The target is a CheW-like domain-containing protein from Chloroflexota.

Target sequence: MMSIMMKMKSEQLAILTVRVGEQLWGFLIEDVVEVAAMVALSSPPGKPPHLLGFANRHGDVMPVLDLRVMLGLGASTVDINTLFVVVRWQGKLTGLVVDDVLQVDYFPSDALSETRNAGQYIRGIIRYNEHLIQVLAVEPLVYEV

Starting antibody Fv, with the heavy chain (HC) and light chain (LC) each numbered sequentially: VH: QVQLVQSGAEVKKPGSSVKVSCKASGGTISRQPISWVRQAPGQGLEWMGWILPVEDQKNYAQKFQGRVIITADESSNTAYMELNSLKSEDTAVYYCAKLRPIAIGRRLKLLALAMDIWGQGTMVTVSS VL: DIVLTQTPLSLPVSLGDQASISCRSSQSLLTSNGITLLHWYLQKPGQSPKLLIYKVSNRASGVPDRFSGSGSGTDFTLKISRVEAEDLGVYFCSQNTESGIITFGAGTKLELK

Modelled complex:
């Protein structure tokens, strides 16, 4: 018998809300592995502007990307207090630097207006009360080598 | 904007129980992680516990484990804190506060918890 | 439980002074993910507490930039660059563990000389 917990879980979206530039962006919680503070990166010569380098997180080597650059904003200023969001797509891990990690927000499951035409990295938009959150599609972000 | 309004002051006898309500407006209580904090007269803040109804999660401070029950009622949009076996040292102002869950760790079962919106407080006096 | 020790317990100031409040924890507040879960609140007389700073150094919405937080590990500082009358009250540091256990420091009363 499906419980009320299963119904509530399927009826809610959990979004990790972040700030990049002046705007709010979001990740579906199911796409997020963790949030972490910056670590030392291995930085190959001649890397593209959006690649900050490679991190070793718990034995896994992953690229760390500058989400500001990917979204057409100026490069991030990176220091030891900089936060990045680790996302997963089909077993591959990628770190995404953001300007701030705000909170987990919960919305009705029908709050996300999905669109494939809104932009390369946009899965959809949440317009809920006074909030506008652009929800990121993780797949295209992970394949930005 | 979420607002929290608490029930009125209460005077209780030792050994009895108190149940303080915290009604939310401008948001739905099932999606609002709610914490309870008390402050005895002239003293500091003491965390009692929190509830996140949407994830079916609760956590209690060790000091209050077994005496405190924190619940939420979605239909009335109200959180409750019940404290049993009252003693005179339970005389305090009891606050509810909305938590701001900050993502940490795997699957973001988190619980990092700045309290950004506070109720007005409820004075509970325990005397014989 | 993690104990937070604030110093001083009382801080008399004149308006326009700099103020500095210390919070020391009984163990490191650095999480396994490199994030430090140390927060600051202000409680004005007769009012509920208000969130001032979260995660060591992030100002809450509406908090003036004369407030700054710093620190790491076990030692944390709240600074007010120029004290104004509305800054008077009791300042509390607070921490939470990754499992969601919360504690507070005893408070520092910022008051006029």
């Amino acid at each position: 018998m499906m419980s009320i917990m299963m119904k509530m879980k399927s009826e809610q979206l959990a979004i990790l809300t972040v700030r990049v530039g002046e705007q709010l962006w979001g990740f579906l919680i199911e796409d997020v592995v963790e949030v972490a503070a910056m670590v030392a990166l291995s930085s190959p010569p001649g890397k593209p502007p959006h690649l900050l380098g490679f991190a070793n997180r718990h034995g896994d080597v992953m690229p760390v990307l500058d989400l500001r650059v990917m979204l057409g904003l100026g490069a991030s200023t990176v220091d030891i207090n900089t936060l990045f969001v680790v996302v997963r797509w089909q077993g591959k891990l990628t770190g995404l630097v953001v300007d701030d990690v705000l909170q987990v927000d919960y919305f009705p499951s029908d709050a996300l207006s999905e669109t494939r035409n809104a932009g390369q990295y946009i899965r959809g938009i949440i317009r809920y009360n006074e909030h506008l959150i652009q929800v990121l599609a993780v797949e295209p972000l992970v394949y930005e080598v | 904007q979420v607002q929290l309004v608490q029930s009125g002051a209460e005077v209780k006898k030792p050994g009895s129980s108190v149940k303080v309500s915290c009604k939310a407006s401008g948001g739905t209580i099932s999606r609002q992680p709610i914490s309870w904090v008390r402050q005895a007269p002239g003293q500091g803040l003491e965390w009692m516990g929190w509830i996140l109804p949407v994830e079916d999660q609760k956590n209690y401070a060790q000091k209050f484990q077994g005496r405190v029950i924190i619940t939420a009622d979605e239909s009335s949009n109200t959180a409750y804190m019940e404290l049993n076996s009252l003693k005179s040292e339970d005389t305090a102002v009891y606050y509810c506060a909305k938590l701001r869950p900050i993502a940490i760790g795997r699957r973001l079962k988190l619980l990092a918890l700045a309290m950004d919106i506070w109720g007005q407080g409820t004075m509970v006096t325990v005397s014989s | 439980d993690i104990v937070l020790t604030q110093t001083p317990l009382s801080l008399p100031v004149s308006l326009g002074d700099q103020a500095s409040i210390s919070c020391r924890s009984s163990q490191s507040l650095l999480t396994s993910n490199g994030i430090t879960l140390l927060h600051w609140y202000l409680q004005k007389p007769g009012q509920s507490p208000k969130l001032l700073i979260y995660k060591v150094s992030n100002r809450a919405s509406g908090v003036p930039d004369r407030f700054s937080g710093s620190g790491s590990g076990t030692d944390f500082t709240l600074k007010i660059s120029r004290v104004e009358a509305e800054d008077l009250g009791v300042y509390f540091c607070s921490q939470n563990t990754e499992s969601g256990i919360i504690t507070f420091g005893a408070g520092t009363k910022l008051e006029l000389k």

All structures and outcomes described here come from computation, and none has been measured in the lab.

## Design 1: LC G34A

LC G34, in CDR-L1, only grazes target A37. Replacing it with alanine is predicted to be severely damaging. The mutant cannot be placed reliably on the target, so it has no contacts to interpret. The loop may need a backbone shape that glycine adopts easily, or it may lack room for a methyl group. The starting sequence remains the working design.

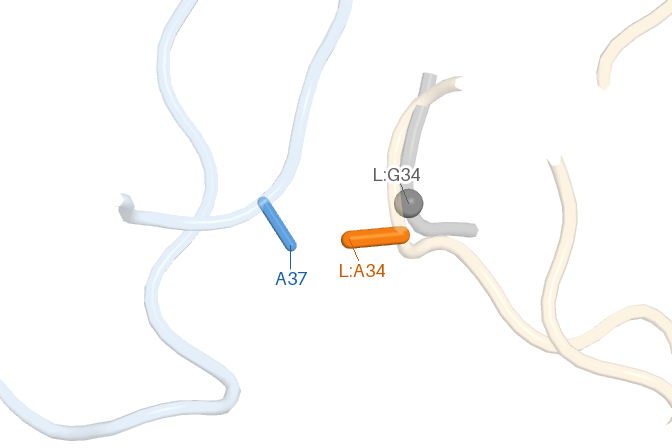
LC G34A beside target A37, with the old side chain in gray, the new one in orange and target residues in blue. Here and below, any dashes link polar atoms that lie close in one sampled model; some don't hold up in repeat predictions, and the text doesn't count them.

## Design 2: HC P101I

HC P101, in CDR-H3, makes a backbone-to-backbone hydrogen bond with target V104, a strand residue. The mutation is expected to enhance affinity greatly, and this becomes the working design.

Isoleucine keeps the hydrogen bond and also rests its side chain against target V104. The gain probably comes from this added hydrophobic contact, perhaps helped by the preference of β-branched residues for an extended backbone, which suits pairing with a strand.

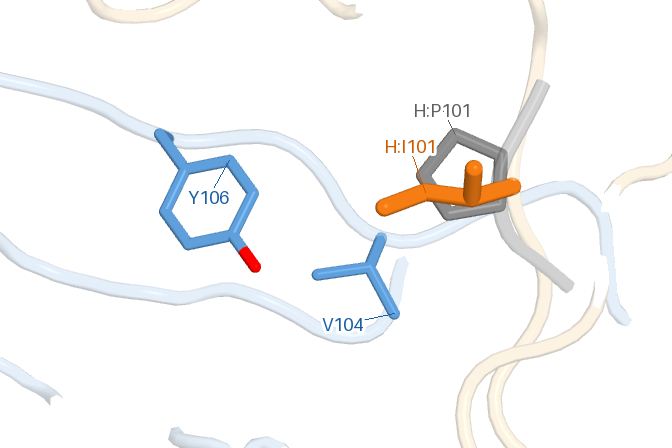
HC P101I with target V104 and Y106.

## Design 3: HC G105W

HC G105, further along CDR-H3, is hydrogen-bonded to target V35, backbone to backbone. Tryptophan here is predicted to be damaging and is not kept.

The new residue finds no stable partner, and the hydrogen bond disappears. The antibody shifts on the target, with HC R106 leaving target H58 and HC L108 leaving target I29 and V32. The large indole probably does not fit the original arrangement and offers nothing in return.

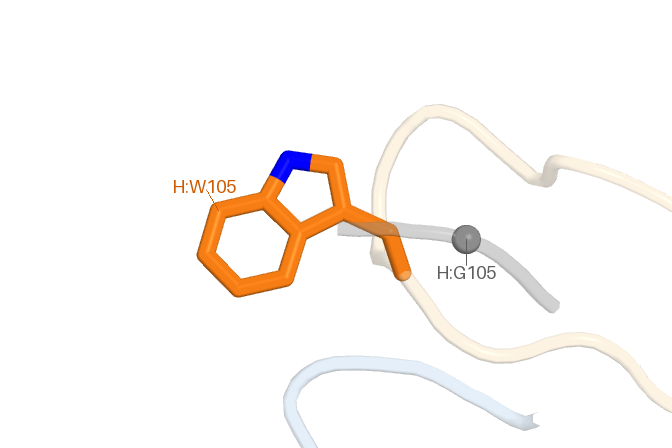
HC G105W, with the previous binder superimposed on the new pose and no target residue near enough to draw.

## Design 4: HC E55G + N59T + G105S

In CDR-H2, HC E55 both hydrogen-bonds to and lies against target Y106, while HC N59 has no lasting contact. HC G105 holds its backbone bond to target V35. Together, the mutations are expected to reduce affinity sharply, so the working design stands.

Neither HC G55 nor T59 engages the target, and HC S105 only brushes target V33. In the shifted pose, LC Y54 and K55 gain contact with target D100 and L83, respectively. However, HC R31 loses target F107 and P108, and HC L52 loses target Y106. A weaker hold around target Y106 is a plausible cause, though the mutations cannot be judged separately.

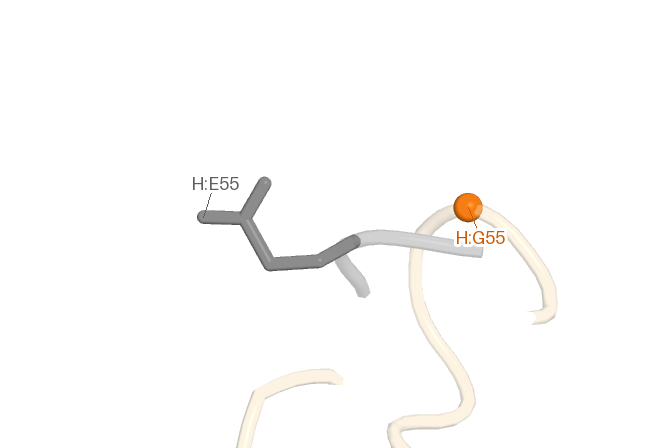
HC E55G, with the previous binder overlaid on the new pose and no target residue within drawing range.

## Design 5: HC I102L

HC I102, in CDR-H3, sits against target V101. Leucine is predicted to be tolerated, with essentially no change, and the working design keeps isoleucine.

HC L102 makes the same contact, as might be expected of an equally hydrophobic isomer. New contacts elsewhere, from HC Q57 to target I4 and from HC L110 to target M6, bring no evident benefit.

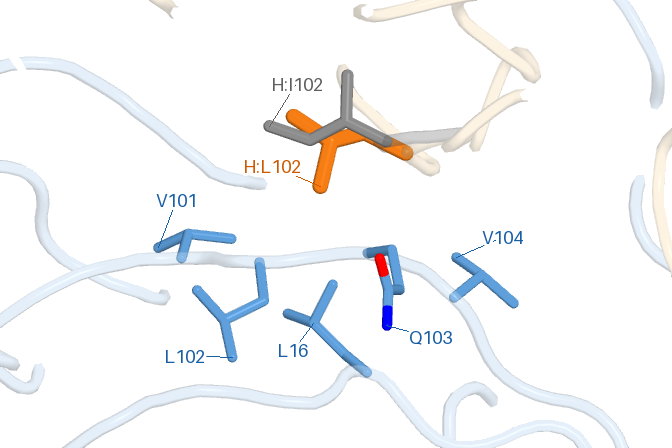
HC I102L among target L16, V101, L102, Q103 and V104.

## Design 6: HC R100E

HC R100, in CDR-H3, hydrogen-bonds to target Q103. The charge reversal is predicted to be highly damaging and is dropped.

Glutamate scarcely reaches target Q103, and HC L108 loses contact with target V33. The shorter side chain cannot donate hydrogen bonds as arginine does, which likely removes a support for the loop.

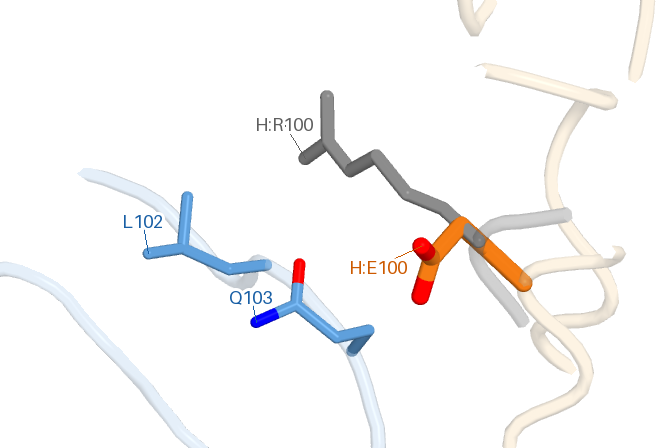
HC R100E next to target L102 and Q103.

## Design 7: HC I102M + LC N58L + LC E98D

HC I102 lies against target V101. LC N58 in CDR-L2 and LC E98 in CDR-L3 make only glancing contact with target D100 and M1, respectively. This combination is expected to reduce affinity and is not carried forward.

HC M102 skims target V101 through V104 without settling on any of them. LC L58 stays marginal to target D100, and LC D98 has no persistent contact. LC N33 also loses its backbone bond to target A37. Looser packing and the missing bond could both contribute, but no single mutation can be blamed.

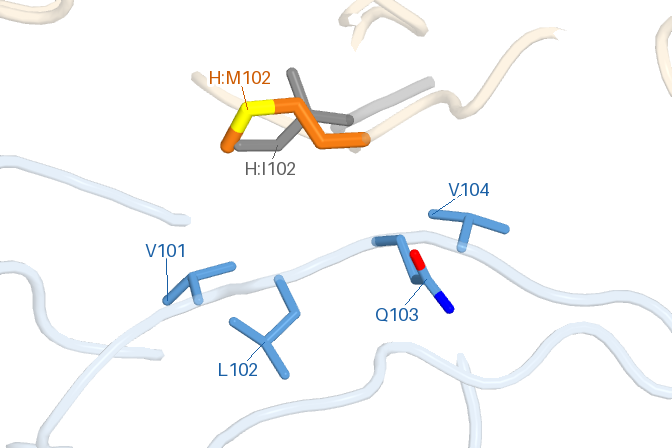
HC I102M with target V101, L102, Q103 and V104.

## Design 8: HC K58I + G105P + L113S

HC K58, in CDR-H2, has no stable target contact. In CDR-H3, HC G105 bonds to the backbone of target V35, and HC L113 just reaches target L102. The set is predicted to be advantageous, and all three mutations join HC P101I in the working design.

HC P105 gives up the backbone bond and instead nestles against target V32 and V33, while HC I58 and S113 make no lasting contact. The pose moves, and HC K98 gains a hydrogen bond to target Q103. HC I102 loosens from target V101, and HC L108 releases target I29 and V32.

Proline's compact, nonpolar ring may suit the two valines and stiffen the loop, supplying contact that tryptophan and serine did not. Its own contribution is uncertain because the mutations arrive together.

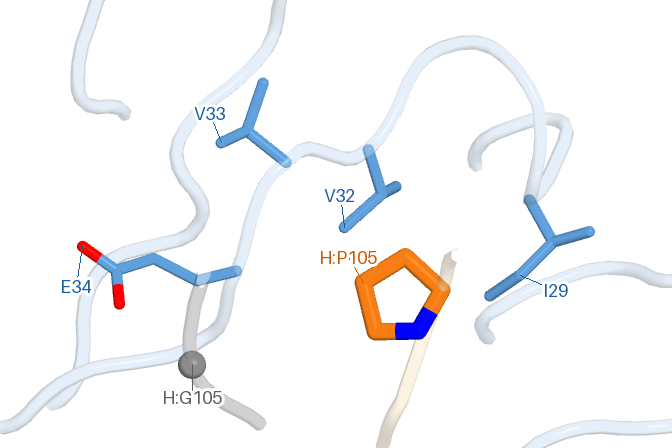
HC G105P near target I29, V32, V33 and E34, with the previous binder superimposed on the new pose.

## Design 9: HC I101F

HC I101 retains its backbone bond to target V104 in the working design. Phenylalanine is expected to reduce affinity, so isoleucine stays.

The bond survives, but the ring adds no firm contact, and HC L52 separates from target Y106. Proline, isoleucine and phenylalanine all form this bond, which suggests that shape distinguishes them. A branched aliphatic side chain seems to fit better than a bulkier aromatic one.

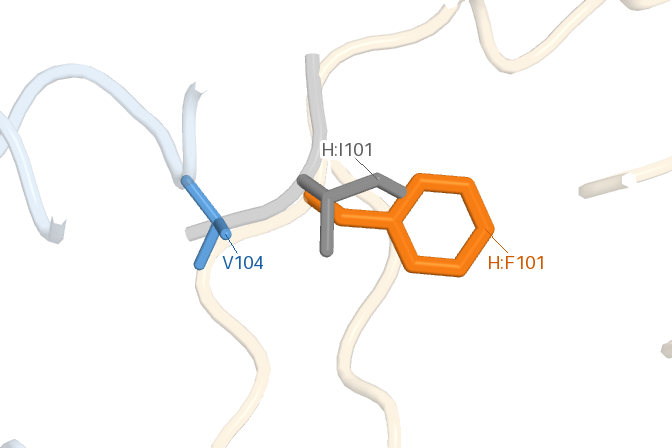
HC I101F beside target V104.

## Design 10: HC T28N + HC R31T + LC N33I

In CDR-H1, HC T28 grazes target Y128, while HC R31 hydrogen-bonds to target Q12 and lies along Y106, F107 and P108. In CDR-L1, LC N33 hydrogen-bonds to the backbone of target V35, rests on A36 and pairs its own backbone with A37. A large loss of affinity is expected from these mutations, and none is kept.

No trustworthy pose emerges. Threonine lacks arginine's reach and isoleucine lacks asparagine's amide, so two separate anchors may be weakened at once. Their individual shares are unknown.

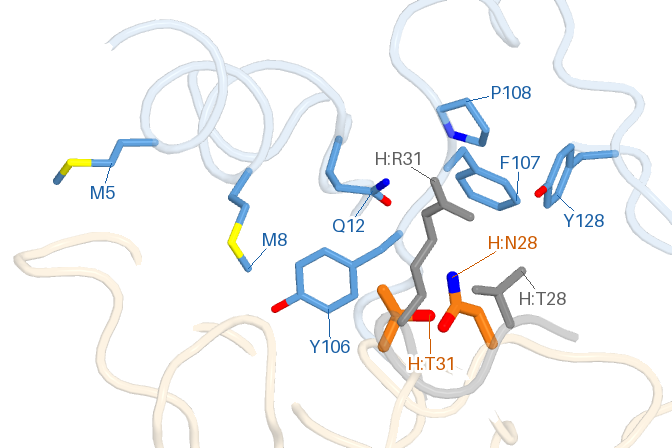
HC R31T + T28N with target M5, M8, Q12, Y106, F107, P108 and Y128.

## Design 11: HC S30T + I102R + P105K

HC S30, in CDR-H1, has no regular partner. HC I102 now lightly touches target V35, V101, L102 and V104, and HC P105 sits on target V32 and V33. The predicted effect is strongly damaging, leaving the working design unchanged.

HC R102 hydrogen-bonds to the backbone of target V101 and L102 and leans on L102. HC T30 only brushes target M8, and HC K105 is left with faint contact to target V33 and E34. HC K98 and R100 both lose their hold on target Q103. The new bonds apparently cannot offset these losses and the missing proline packing. Extra positive charge in an already basic loop may also play a part.

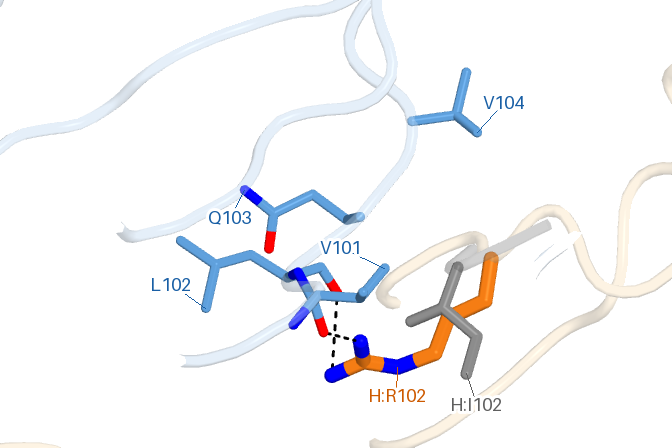
HC I102R alongside target V101, L102, Q103 and V104.

## Design 12: LC N33G

LC N33 engages target V35, A36 and A37. Removing its side chain is predicted to be damaging, and asparagine is retained.

Glycine preserves the backbone bond to target A37 but loses the bond to V35 and the contact with A36. This single mutation points to the asparagine side chain as useful in itself, probably because its small amide can satisfy an exposed backbone group on the target.

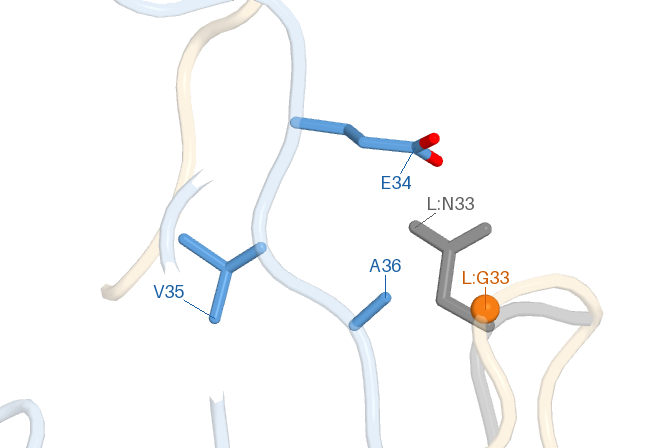
LC N33G with target E34, V35 and A36.

## Design 13: HC G26P + T28S + R31Y

In CDR-H1, HC G26 and T28 lie at the fringe of target N129 and Y128, respectively. HC R31 bonds to target Q12 and spans Y106 through P108. Affinity is expected to fall with these mutations, which are not adopted.

HC P26 remains peripheral, and HC S28 has no stable contact. HC Y31 still bonds to target Q12 and lies against Q12 and Y106, but no longer covers F107 or P108. HC L52 and V54 also lose target Y106 and Q12, respectively. The rigid ring may follow this surface less well than arginine does, although the other mutations could contribute.

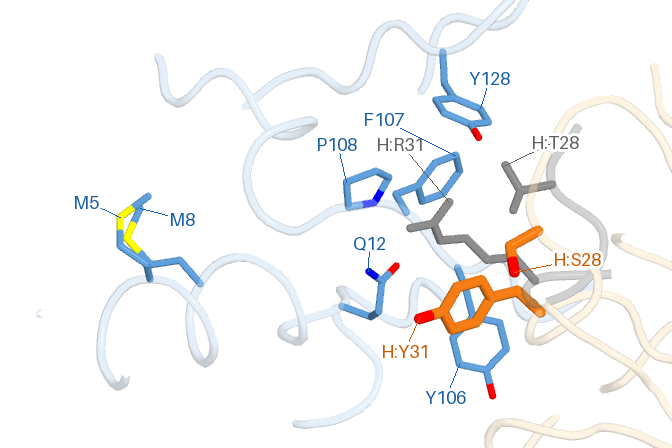
HC R31Y + T28S with target M5, M8, Q12, Y106, F107, P108 and Y128.

## Design 14: HC G26R + G27A + I51R

HC G26 and G27, in CDR-H1, both skim target N129, and HC I51, in CDR-H2, has no lasting target contact. The mutations are predicted to be tolerated without a clear gain, so the working design is kept.

HC R26 still only grazes target N129, while HC A27 and R51 find no stable partner. These positions probably contribute too little to the interface to change the outcome.

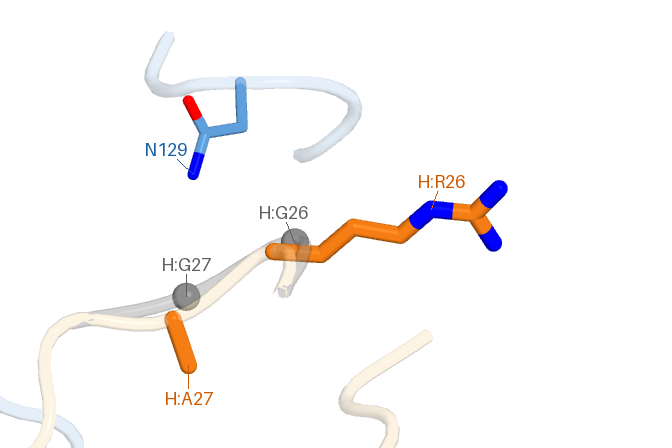
HC G26R + G27A near target N129.

## The final design and what the target favors

The best overall is design 8, which carries HC K58I + P101I + G105P + L113S. Its interface is modelled with confidence, and its predicted affinity is far above that of the starting antibody.

Final sequence: VH: QVQLVQSGAEVKKPGSSVKVSCKASGGTISRQPISWVRQAPGQGLEWMGWILPVEDQINYAQKFQGRVIITADESSNTAYMELNSLKSEDTAVYYCAKLRIIAIPRRLKLLASAMDIWGQGTMVTVSS VL: DIVLTQTPLSLPVSLGDQASISCRSSQSLLTSNGITLLHWYLQKPGQSPKLLIYKVSNRASGVPDRFSGSGSGTDFTLKISRVEAEDLGVYFCSQNTESGIITFGAGTKLELK

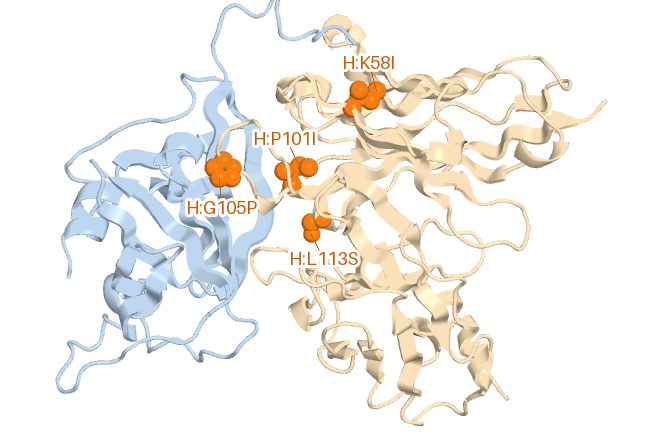
The whole final complex, with the target in pale blue, the binder in pale orange and side chains that differ from the start as orange spheres.

The predictions favor a binder that pairs with the target's exposed strand backbone and adds compact side chains beside it. HC 101 bonds to target V104 and does best as isoleucine, ahead of proline or phenylalanine. At HC 102, isoleucine and leucine are interchangeable in the one direct comparison. Proline at HC 105 suits target V32 and V33, though it is favored only as part of a set.

Polar contacts flank this center. The models favor long, basic side chains at HC K98 and R100 for target Q103, and a small amide at LC N33, followed by glycine, for target V35 through A37. LC Y54 and K55 hold target D100 by a hydrogen bond and a salt bridge. Around target Q12 and Y106, the favored arrangement combines the reach of HC R31, the aliphatic HC L52 and V54, and the hydrogen bond from HC E55.

The predictions argue against bulky aromatics at HC 101 and 105, glutamate at HC 100, alanine at LC 34 and loss of the LC N33 side chain. They also disfavor gaining a local contact at the cost of the hold on target Q103 or Y106.